Editing a nanobody against a cation efflux protein cytoplasmic domain-containing protein

The target, a cation efflux protein cytoplasmic domain-containing protein from the PVC group: MKPIDFVGAWQFTLKHFLQSFLEVAFPVIAAVIDWKVPPVSLDKELQEILPDAQPDPERFDKLIRFRLISGLDACLWIHFEFSNQPDPDLEDRLNDRCQRFFDRFGVGVTHVTVLAGEK

The starting nanobody, numbered sequentially along its chain: QVQLVESGGGSVQAGGSLRLSCAASGYTSSIVLTAWFRQAPGKGDERVAVILRRSGRTNYADSVKGRFTISQDNAKNTVYLQMNSLKPEDTALYYCASLSRLSPVLFRLNWGQGTQVTVSS

Here is the predicted structure of the unmutated complex.
Amino acid sequence: MKPIDFVGAWQFTLKHFLQSFLEVAFPVIAAVIDWKVPPVSLDKELQEILPDAQPDPERFDKLIRFRLISGLDACLWIHFEFSNQPDPDLEDRLNDRCQRFFDRFGVGVTHVTVLAGEK
Amino acid sequence: QVQLVESGGGSVQAGGSLRLSCAASGYTSSIVLTAWFRQAPGKGDERVAVILRRSGRTNYADSVKGRFTISQDNAKNTVYLQMNSLKPEDTALYYCASLSRLSPVLFRLNWGQGTQVTVSS
């Protein structure tokens, strides 16, 4: 049995254990994040970059800004997909989205994908 | 592929204890973290506890801190949730989920079917 709502469950999980996720996914970056500064969800900015807001209950994106101990900011784009395999264009599309974000807002963005489908 | 099977659920009176198990099979070396979730009617999913496979670091929901303990036995590919001082509000379907790393930027979320825990007054 799947959770009632994959997207809701994962969003809830990110709210409550984002640090743990980063420690396993990007340990070098996680080590330099200033966790005394609360991370900021960039939902409004994300909507400006994703012009096709077609609802898809099997996909969502989250963009989060972190303060580093250096005083600079870093952003993480997390793409969630209920799929056994990403489509072949996914990485290119995410790279393009991250580049558009940088062009518009001046902040570098790293992306990661989480899949949740059975093969 | 990773498969997860939960066990250890059941009925217990308030104040009692249960130990849940989450047994993993398949490509278990890819697992980087395991979490327990619970689902109660009308409340959606709640993250109960998480354990990082390599470091053993843990994190708990405020509602269960001091009562629940997550642990792992990596030789058996099993993660446990020891639940003590159970309350009726702990009644839920408990399921484990794991995160596997497939590449530097690609992860897979796996989850099991769940095991029911019922705590009566």
């Amino acid at each position: 049995m799947k959770p009632i709502d994959f997207v809701g469950a994962w969003q809830f999980t990110l709210k409550h254990f984002l640090q743990s996720f980063l420690e396993v996914a990007f340990p070098v970056i996680a080590a330099v994040i200033d966790w005394k500064v609360p991370p900021v969800s960039l939902d409004k900015e994300l909507q400006e970059i994703l012009p096709d807001a077609q609802p898809d209950p099997e996909r969502f994106d989250k963009l989060i800004r972190f303060r580093l101990i250096s005083g600079l900011d870093a952003c993480l784009w997390i793409h969630f997909e209920f799929s056994n395999q990403p489509d072949p264009d996914l990485e290119d599309r995410l790279n393009d989205r991250c580049q558009r974000f940088f062009d518009r807002f001046g902040v570098g963005v790293t992306h990661v994908t989480v899949l949740a489908g059975e093969k | 592929q990773v498969q997860l099977v939960e066990s250890g659920g059941g009925s217990v009176q308030a104040g009692g204890s249960l130990r849940l198990s989450c047994a993993a099979s398949g490509y278990t070396s890819s697992i980087v973290l395991t979490a327990w979730f619970r689902q109660a009617p009308g409340k959606g999913d709640e993250r109960v506890a998480v354990i990082l496979r390599r470091s053993g670091r843990t994190n708990y929901a405020d509602s269960v801190k001091g009562r629940f303990t997550i642990s792992q036995d990596n030789a058996k590919n099993t993660v446990y949730l020891q639940m003590n001082s159970l309350k009726p509000e702990d009644t839920a379907l408990y399921y484990c989920a794991s995160l596997s790393r497939l590449s530097p930027v690609l992860f897979r979320l796996n989850w099991g079917q769940g095991t029911q825990v019922t705590v009566s007054s």

Every structure and outcome here came from computer prediction, and none was measured in a laboratory.

1. The first variant made the edit F107L in the binder's CDR3. F107 lay against target A25, V112 and V114 and shared backbone hydrogen bonds with target T113 and L115. Once F107L was introduced, the binder was predicted to bind far more loosely. It could not be placed reliably on the target, perhaps because this starting interface depended on the larger aromatic side chain. The starting sequence remained the working design.

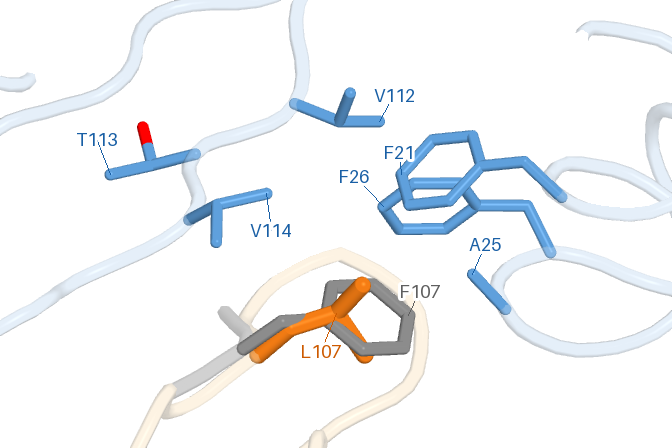
F107L, with the old side chain in gray, the new one in orange, and target residues including F21, A25, V112 and V114 in blue. Dashes in these pictures mark polar contacts in a single prediction; the discussion ignores those that don't recur across predictions.

2. R108P replaced the next CDR3 residue, which touched target N84 and L115 and hydrogen-bonded to the N84 backbone. Predicted affinity fell sharply, and the edit was dropped. No dependable binding arrangement emerged. Proline restricts the backbone and may have distorted the stretch where binder residues 107 and 109 paired with a target strand.

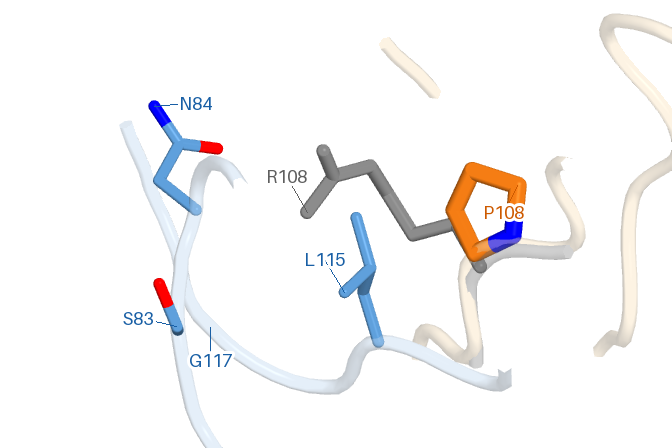
R108P laid onto the earlier design's pose, near target N84, L115 and G117.

3. L33F enlarged a CDR1 residue that only grazed target S20 and V24. The variant was predicted to be a poorer binder and was set aside. F33 reached target W10 and T13, while binder F37 lost target T13 and binder L52 lost target V24. The bulkier ring may have unsettled its neighbors along the target's helical surface.

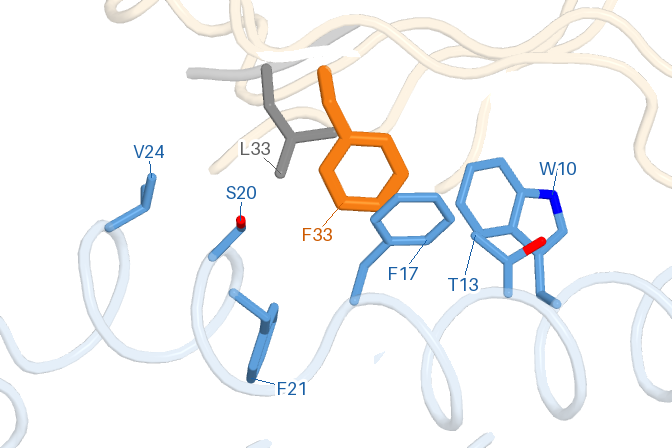
L33F among target W10, T13, S20 and V24.

4. R108M exchanged the arginine beside target N84 and L115 for a flexible, uncharged residue. Following this edit, the modelled complex showed about the same binding, so the working design kept R108. Methionine preserved both contacts without the hydrogen bond, suggesting that neither that bond nor the positive charge was essential.

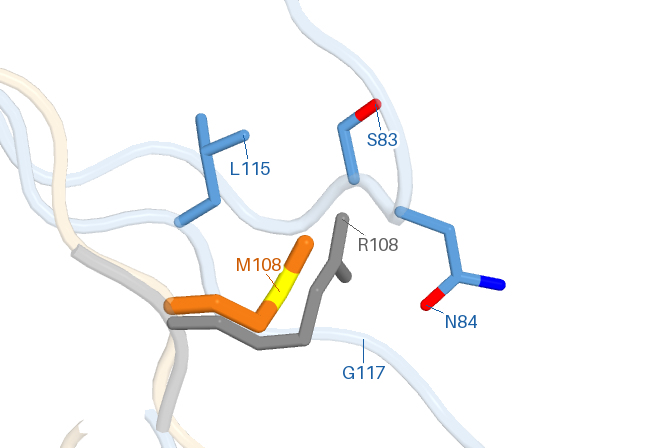
R108M beside target S83, N84 and L115.

5. N59V/V105H changed CDR2 residue N59, which had no lasting target contact, and CDR3 residue V105, which paired with the backbone of target T113. With both edits in place, the complex was expected to be more stable, and this became the working design. H105 kept the pairing, met target F26 and H111, and hydrogen-bonded to the H111 backbone, whereas V59 merely brushed target S20. Histidine's polar ring offered a plausible explanation, but neither edit was tested alone.

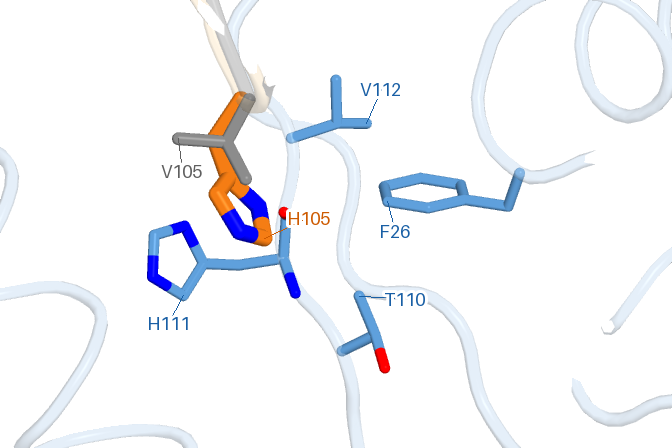
V105H with target F26, T110, H111 and V112.

6. L99V/L102F altered two CDR3 leucines: L99 rested on target F21, and L102 lightly touched target L115. Once these edits were made, the binder was predicted to hold the target more loosely, and neither was kept. V99 still reached target F21, F102 found no consistent partner, and binder L109 lost target W10. A shorter residue at 99 or an unused ring at 102 could have been responsible.

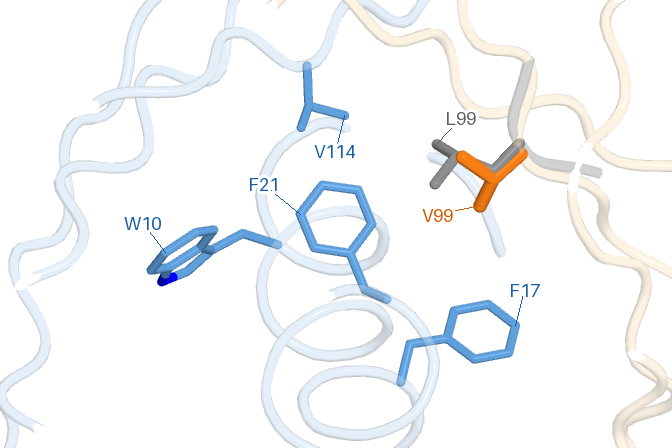
L99V near target W10, F17, F21 and V114.

7. F107L/L109F swapped two side chains in the paired CDR3 strand. F107 contacted target F21, A25, V112 and V114, while L109 contacted target W10. Computed affinity was greatly diminished, and the working design stood. Backbone pairing survived, L107 lost target A25, F109 added target A116, and binder H105 lost target F26. A ring at 109 apparently could not substitute for one at 107, though these modest shifts hardly explained so large a decline.

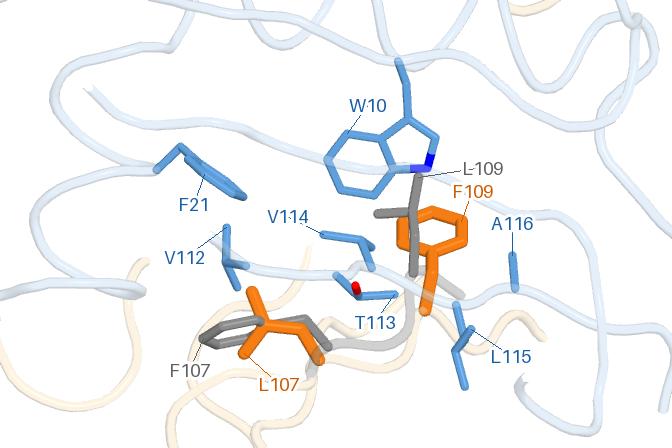
F107L/L109F with target W10, F21 and the strand from V112 to A116.

8. V50N put a polar amide in place of a CDR2 valine that sat against target F17. The prediction indicated a better binder, and V50N joined the working design. N50 retained the F17 contact and added a hydrogen bond to target S20. Because this edit came alone, the gain belonged to it, probably because a compact amide suited a spot where a hydroxyl bordered an aromatic ring.

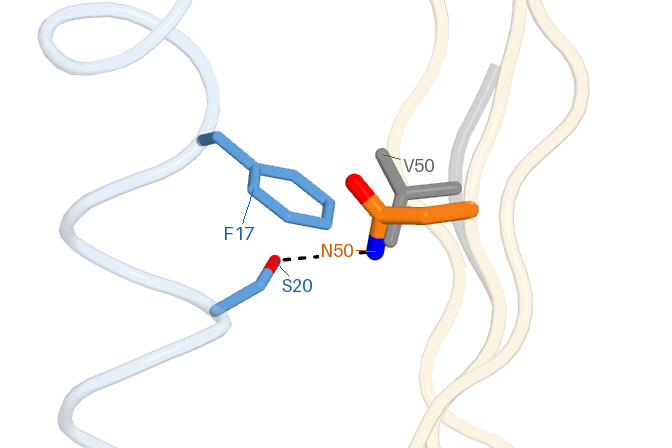
V50N beside target F17 and S20.

9. N50V/H105V/L106I restored two starting residues and changed a CDR3 leucine. N50 had engaged target F17 and S20, H105 target F26, H111 and T113, and L106 target P86, T113 and L115. Following these edits, predicted binding was severely impaired, and the variant was rejected. The hydrogen bonds to target S20 and H111 disappeared, and I106 kept only target L115. Losses at several sites probably added up.

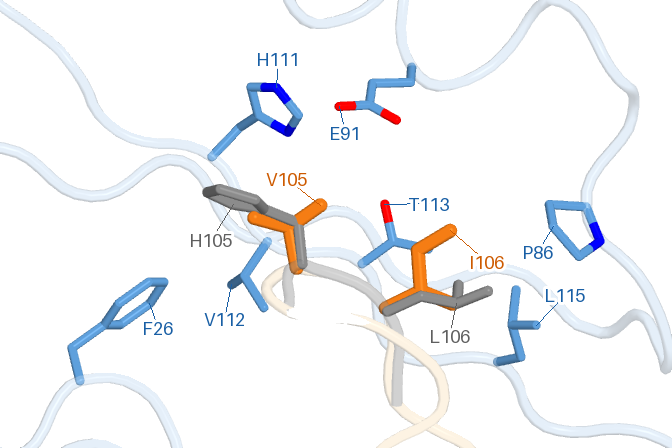
H105V/L106I near target F26, P86, H111, T113 and L115.

10. R101K/L106Y changed CDR3 residue R101, which hydrogen-bonded to the backbones of target V24 and A25, and L106, which touched target P86, T113 and L115. With this pair, the complex was expected to be much less stable, so neither edit was retained. The binder shifted: K101 bonded only to target V24, Y106 extended along target L115 to E118, and binder H105 lost target F26 and H111. Lysine's more limited hydrogen bonding, tyrosine's bulk, or both may have displaced the loop.

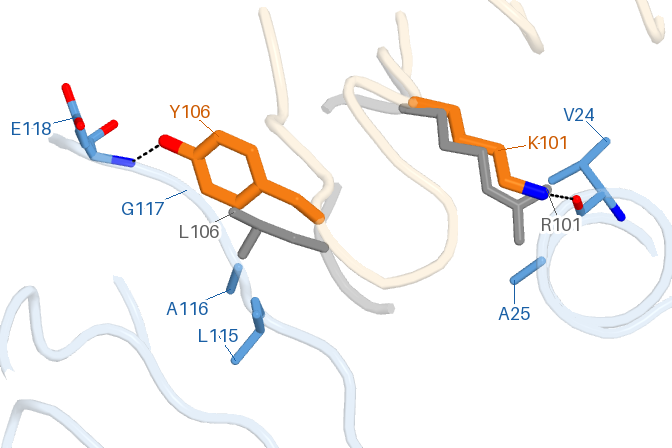
R101K/L106Y, with the old binder laid onto the new pose, near target V24, A25 and L115 to E118.

11. V32A/R57S shortened CDR1 residue V32, which touched target V24, and CDR2 residue R57, which formed a salt bridge with target E23. Once both were trimmed, the binder was predicted to bind about as before, and the working design was unchanged. A32 still reached target V24, while S57 made no persistent contact. The salt bridge seemed to contribute little, as can happen when water competes for charged groups.

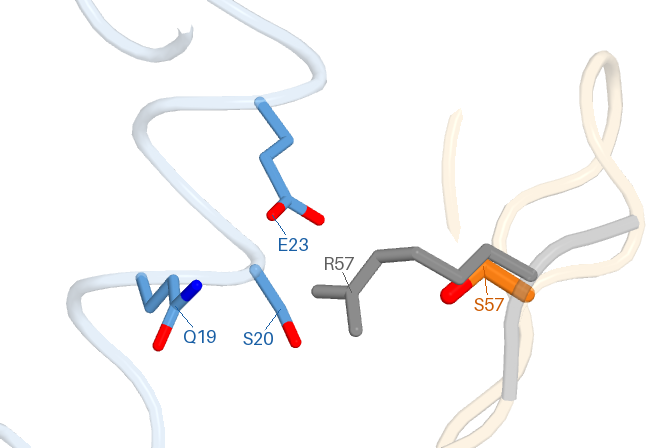
R57S near target Q19, S20 and E23.

12. R108Y replaced an arginine that now lay against target L115 and hydrogen-bonded to the backbone of target G117. Predicted affinity held roughly level, and the edit was not carried forward here. Y108 kept those interactions, touched target N84 and A116, and hydrogen-bonded to N84. Together with R108M, this suggested a tolerant position where extra contacts did not necessarily help.

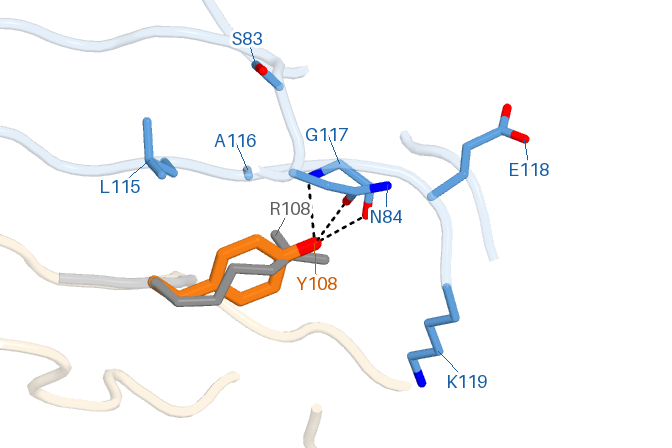
R108Y with target N84, L115, A116 and G117.

13. A97D/F107L/R108Y combined three CDR3 edits. A97 had no regular target partner, F107 touched target F21, A25 and V112, and R108 engaged target L115 and G117. The combination was predicted to be a better binder and became the working design. L107 kept the earlier contacts and backbone pairing and added target V114, Y108 added target A116, and D97 made no sustained contact. Binder R47 gained a hydrogen bond to target T13 while losing one to target H16. Since variants carrying F107L had twice fared badly, leucine's effect seemed to depend on its surroundings, but the contacts did not reveal why.

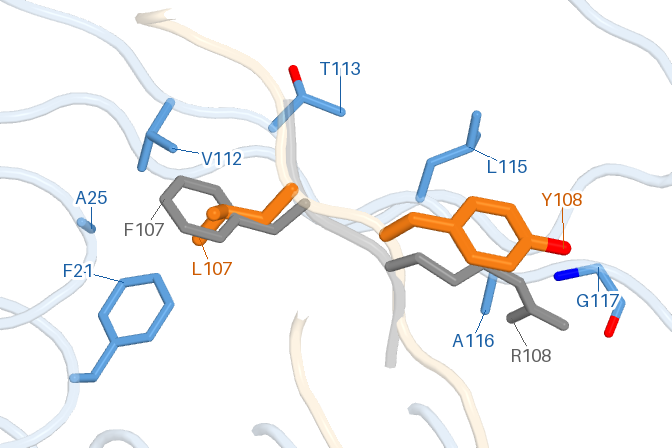
F107L/R108Y with target F21, A25, V112, L115, A116 and G117.

14. N50V/H105Y changed the asparagine bonded to target S20 and the histidine that now touched target E91 and H111. Following these edits, the modelled complex showed much weaker binding, and both were discarded. V50 kept only target F17. Y105 still paired with target T113 and touched V112, but lacked the hydrogen bond to target H111. Removing both polar interactions probably hurt, though their shares could not be separated.

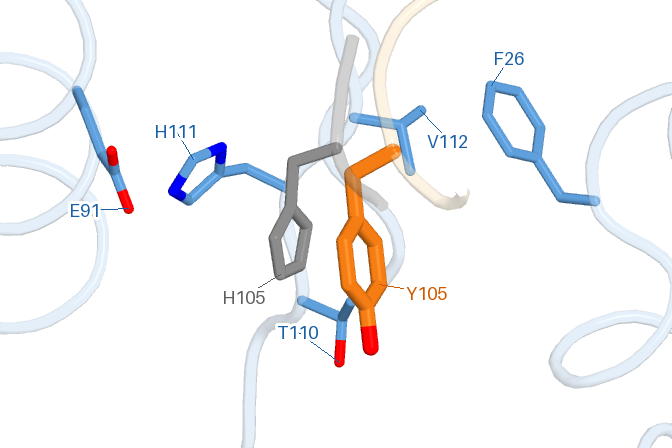
H105Y near target F26, E91, H111 and V112.

15. R57N/P104M/L107N changed the salt-bridge partner of target E23, a CDR3 proline without consistent target contact, and the leucine nestled among target F21, A25, V112 and V114. With these edits, the complex was expected to be far less stable, and the working design stayed. The binder's position was too uncertain to assign contacts. Placing a polar amide in a hydrophobic patch was a plausible cause, although losing proline could also have loosened the loop.

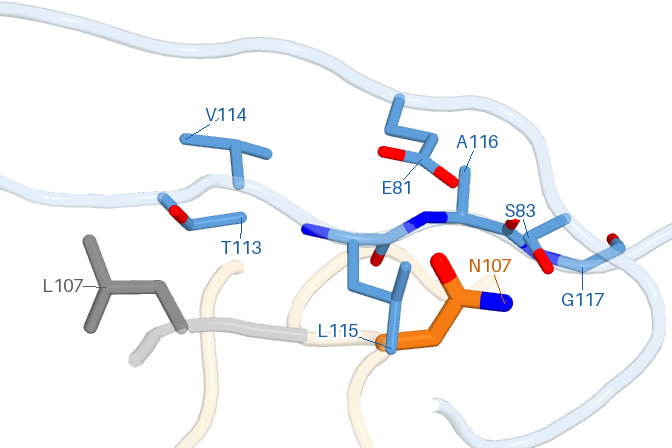
L107N laid onto the earlier design's pose, near target T113, V114 and L115.

16. N50V/S103R/H105N replaced the hydrogen-bond partners of target S20 and H111, along with CDR3 residue S103, which had no stable contact. Once these edits were introduced, the binder was predicted to bind far more loosely, and none was kept. Both hydrogen bonds vanished, R103 only skimmed target E91, and N105 touched target V112 while still pairing with T113. Polarity alone apparently did not reproduce histidine's fit, though N50V likely contributed to the decline.

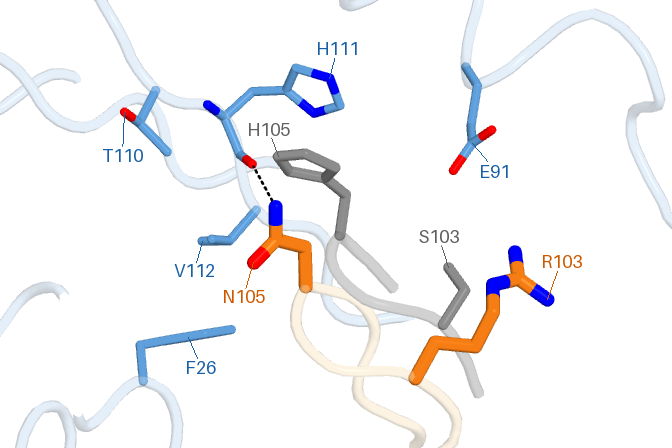
S103R/H105N near target E91, H111 and V112.

17. N50K placed a long, charged side chain where asparagine touched target F17 and hydrogen-bonded to target S20. Predicted affinity dropped steeply, so N50 stayed. No trustworthy placement of the binder was found. This site had accommodated valine and favored asparagine, so lysine was probably too long or too costly to bury.

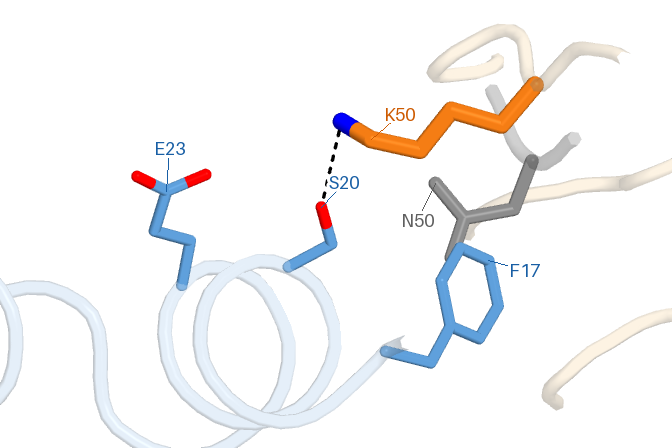
N50K near target F17, S20 and E23.

The best design overall was variant 13, which carried V50N/N59V/A97D/V105H/F107L/R108Y. It was predicted to bind far better than the starting nanobody, and its interface was modelled with confidence.

Its sequence: QVQLVESGGGSVQAGGSLRLSCAASGYTSSIVLTAWFRQAPGKGDERVANILRRSGRTVYADSVKGRFTISQDNAKNTVYLQMNSLKPEDTALYYCDSLSRLSPHLLYLNWGQGTQVTVSS

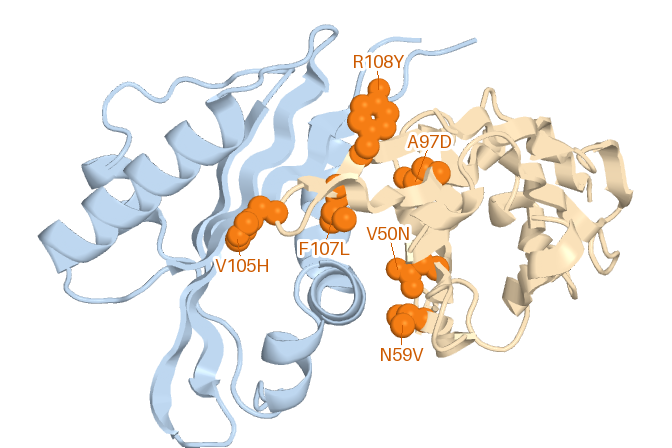
The whole final complex, with the target in pale blue, the binder in pale orange, and side chains that differ from the start as orange spheres.

The predictions favored a binder whose CDR3 ran alongside the target's strand, with the backbones of binder residues 105, 107 and 109 bonded to target T113 and L115. Hydrophobic side chains surrounded that pairing: binder L106 on target T113 and L115, L107 among target F21, A25, V112 and V114, L109 against target F6, W10 and A116, and L99 against target W10 and F21. Position 107 suited phenylalanine, with leucine favored only in the later design carrying N50, D97 and Y108. Position 108 accepted arginine, methionine or tyrosine.

Around this core, the favored designs had well-placed polar groups: a compact asparagine at binder position 50 for target S20, histidine at 105 for the backbone of target H111, and arginine at 101 for the backbones of target V24 and A25. Only the asparagine's benefit was isolated, while the salt bridge from binder R57 appeared dispensable. The predictions argued against proline at binder position 108, lysine at 50 and phenylalanine at 33. Less directly, because other edits accompanied them, they also disfavored asparagine at 107 and the replacements tried for L99, R101, H105 and L106.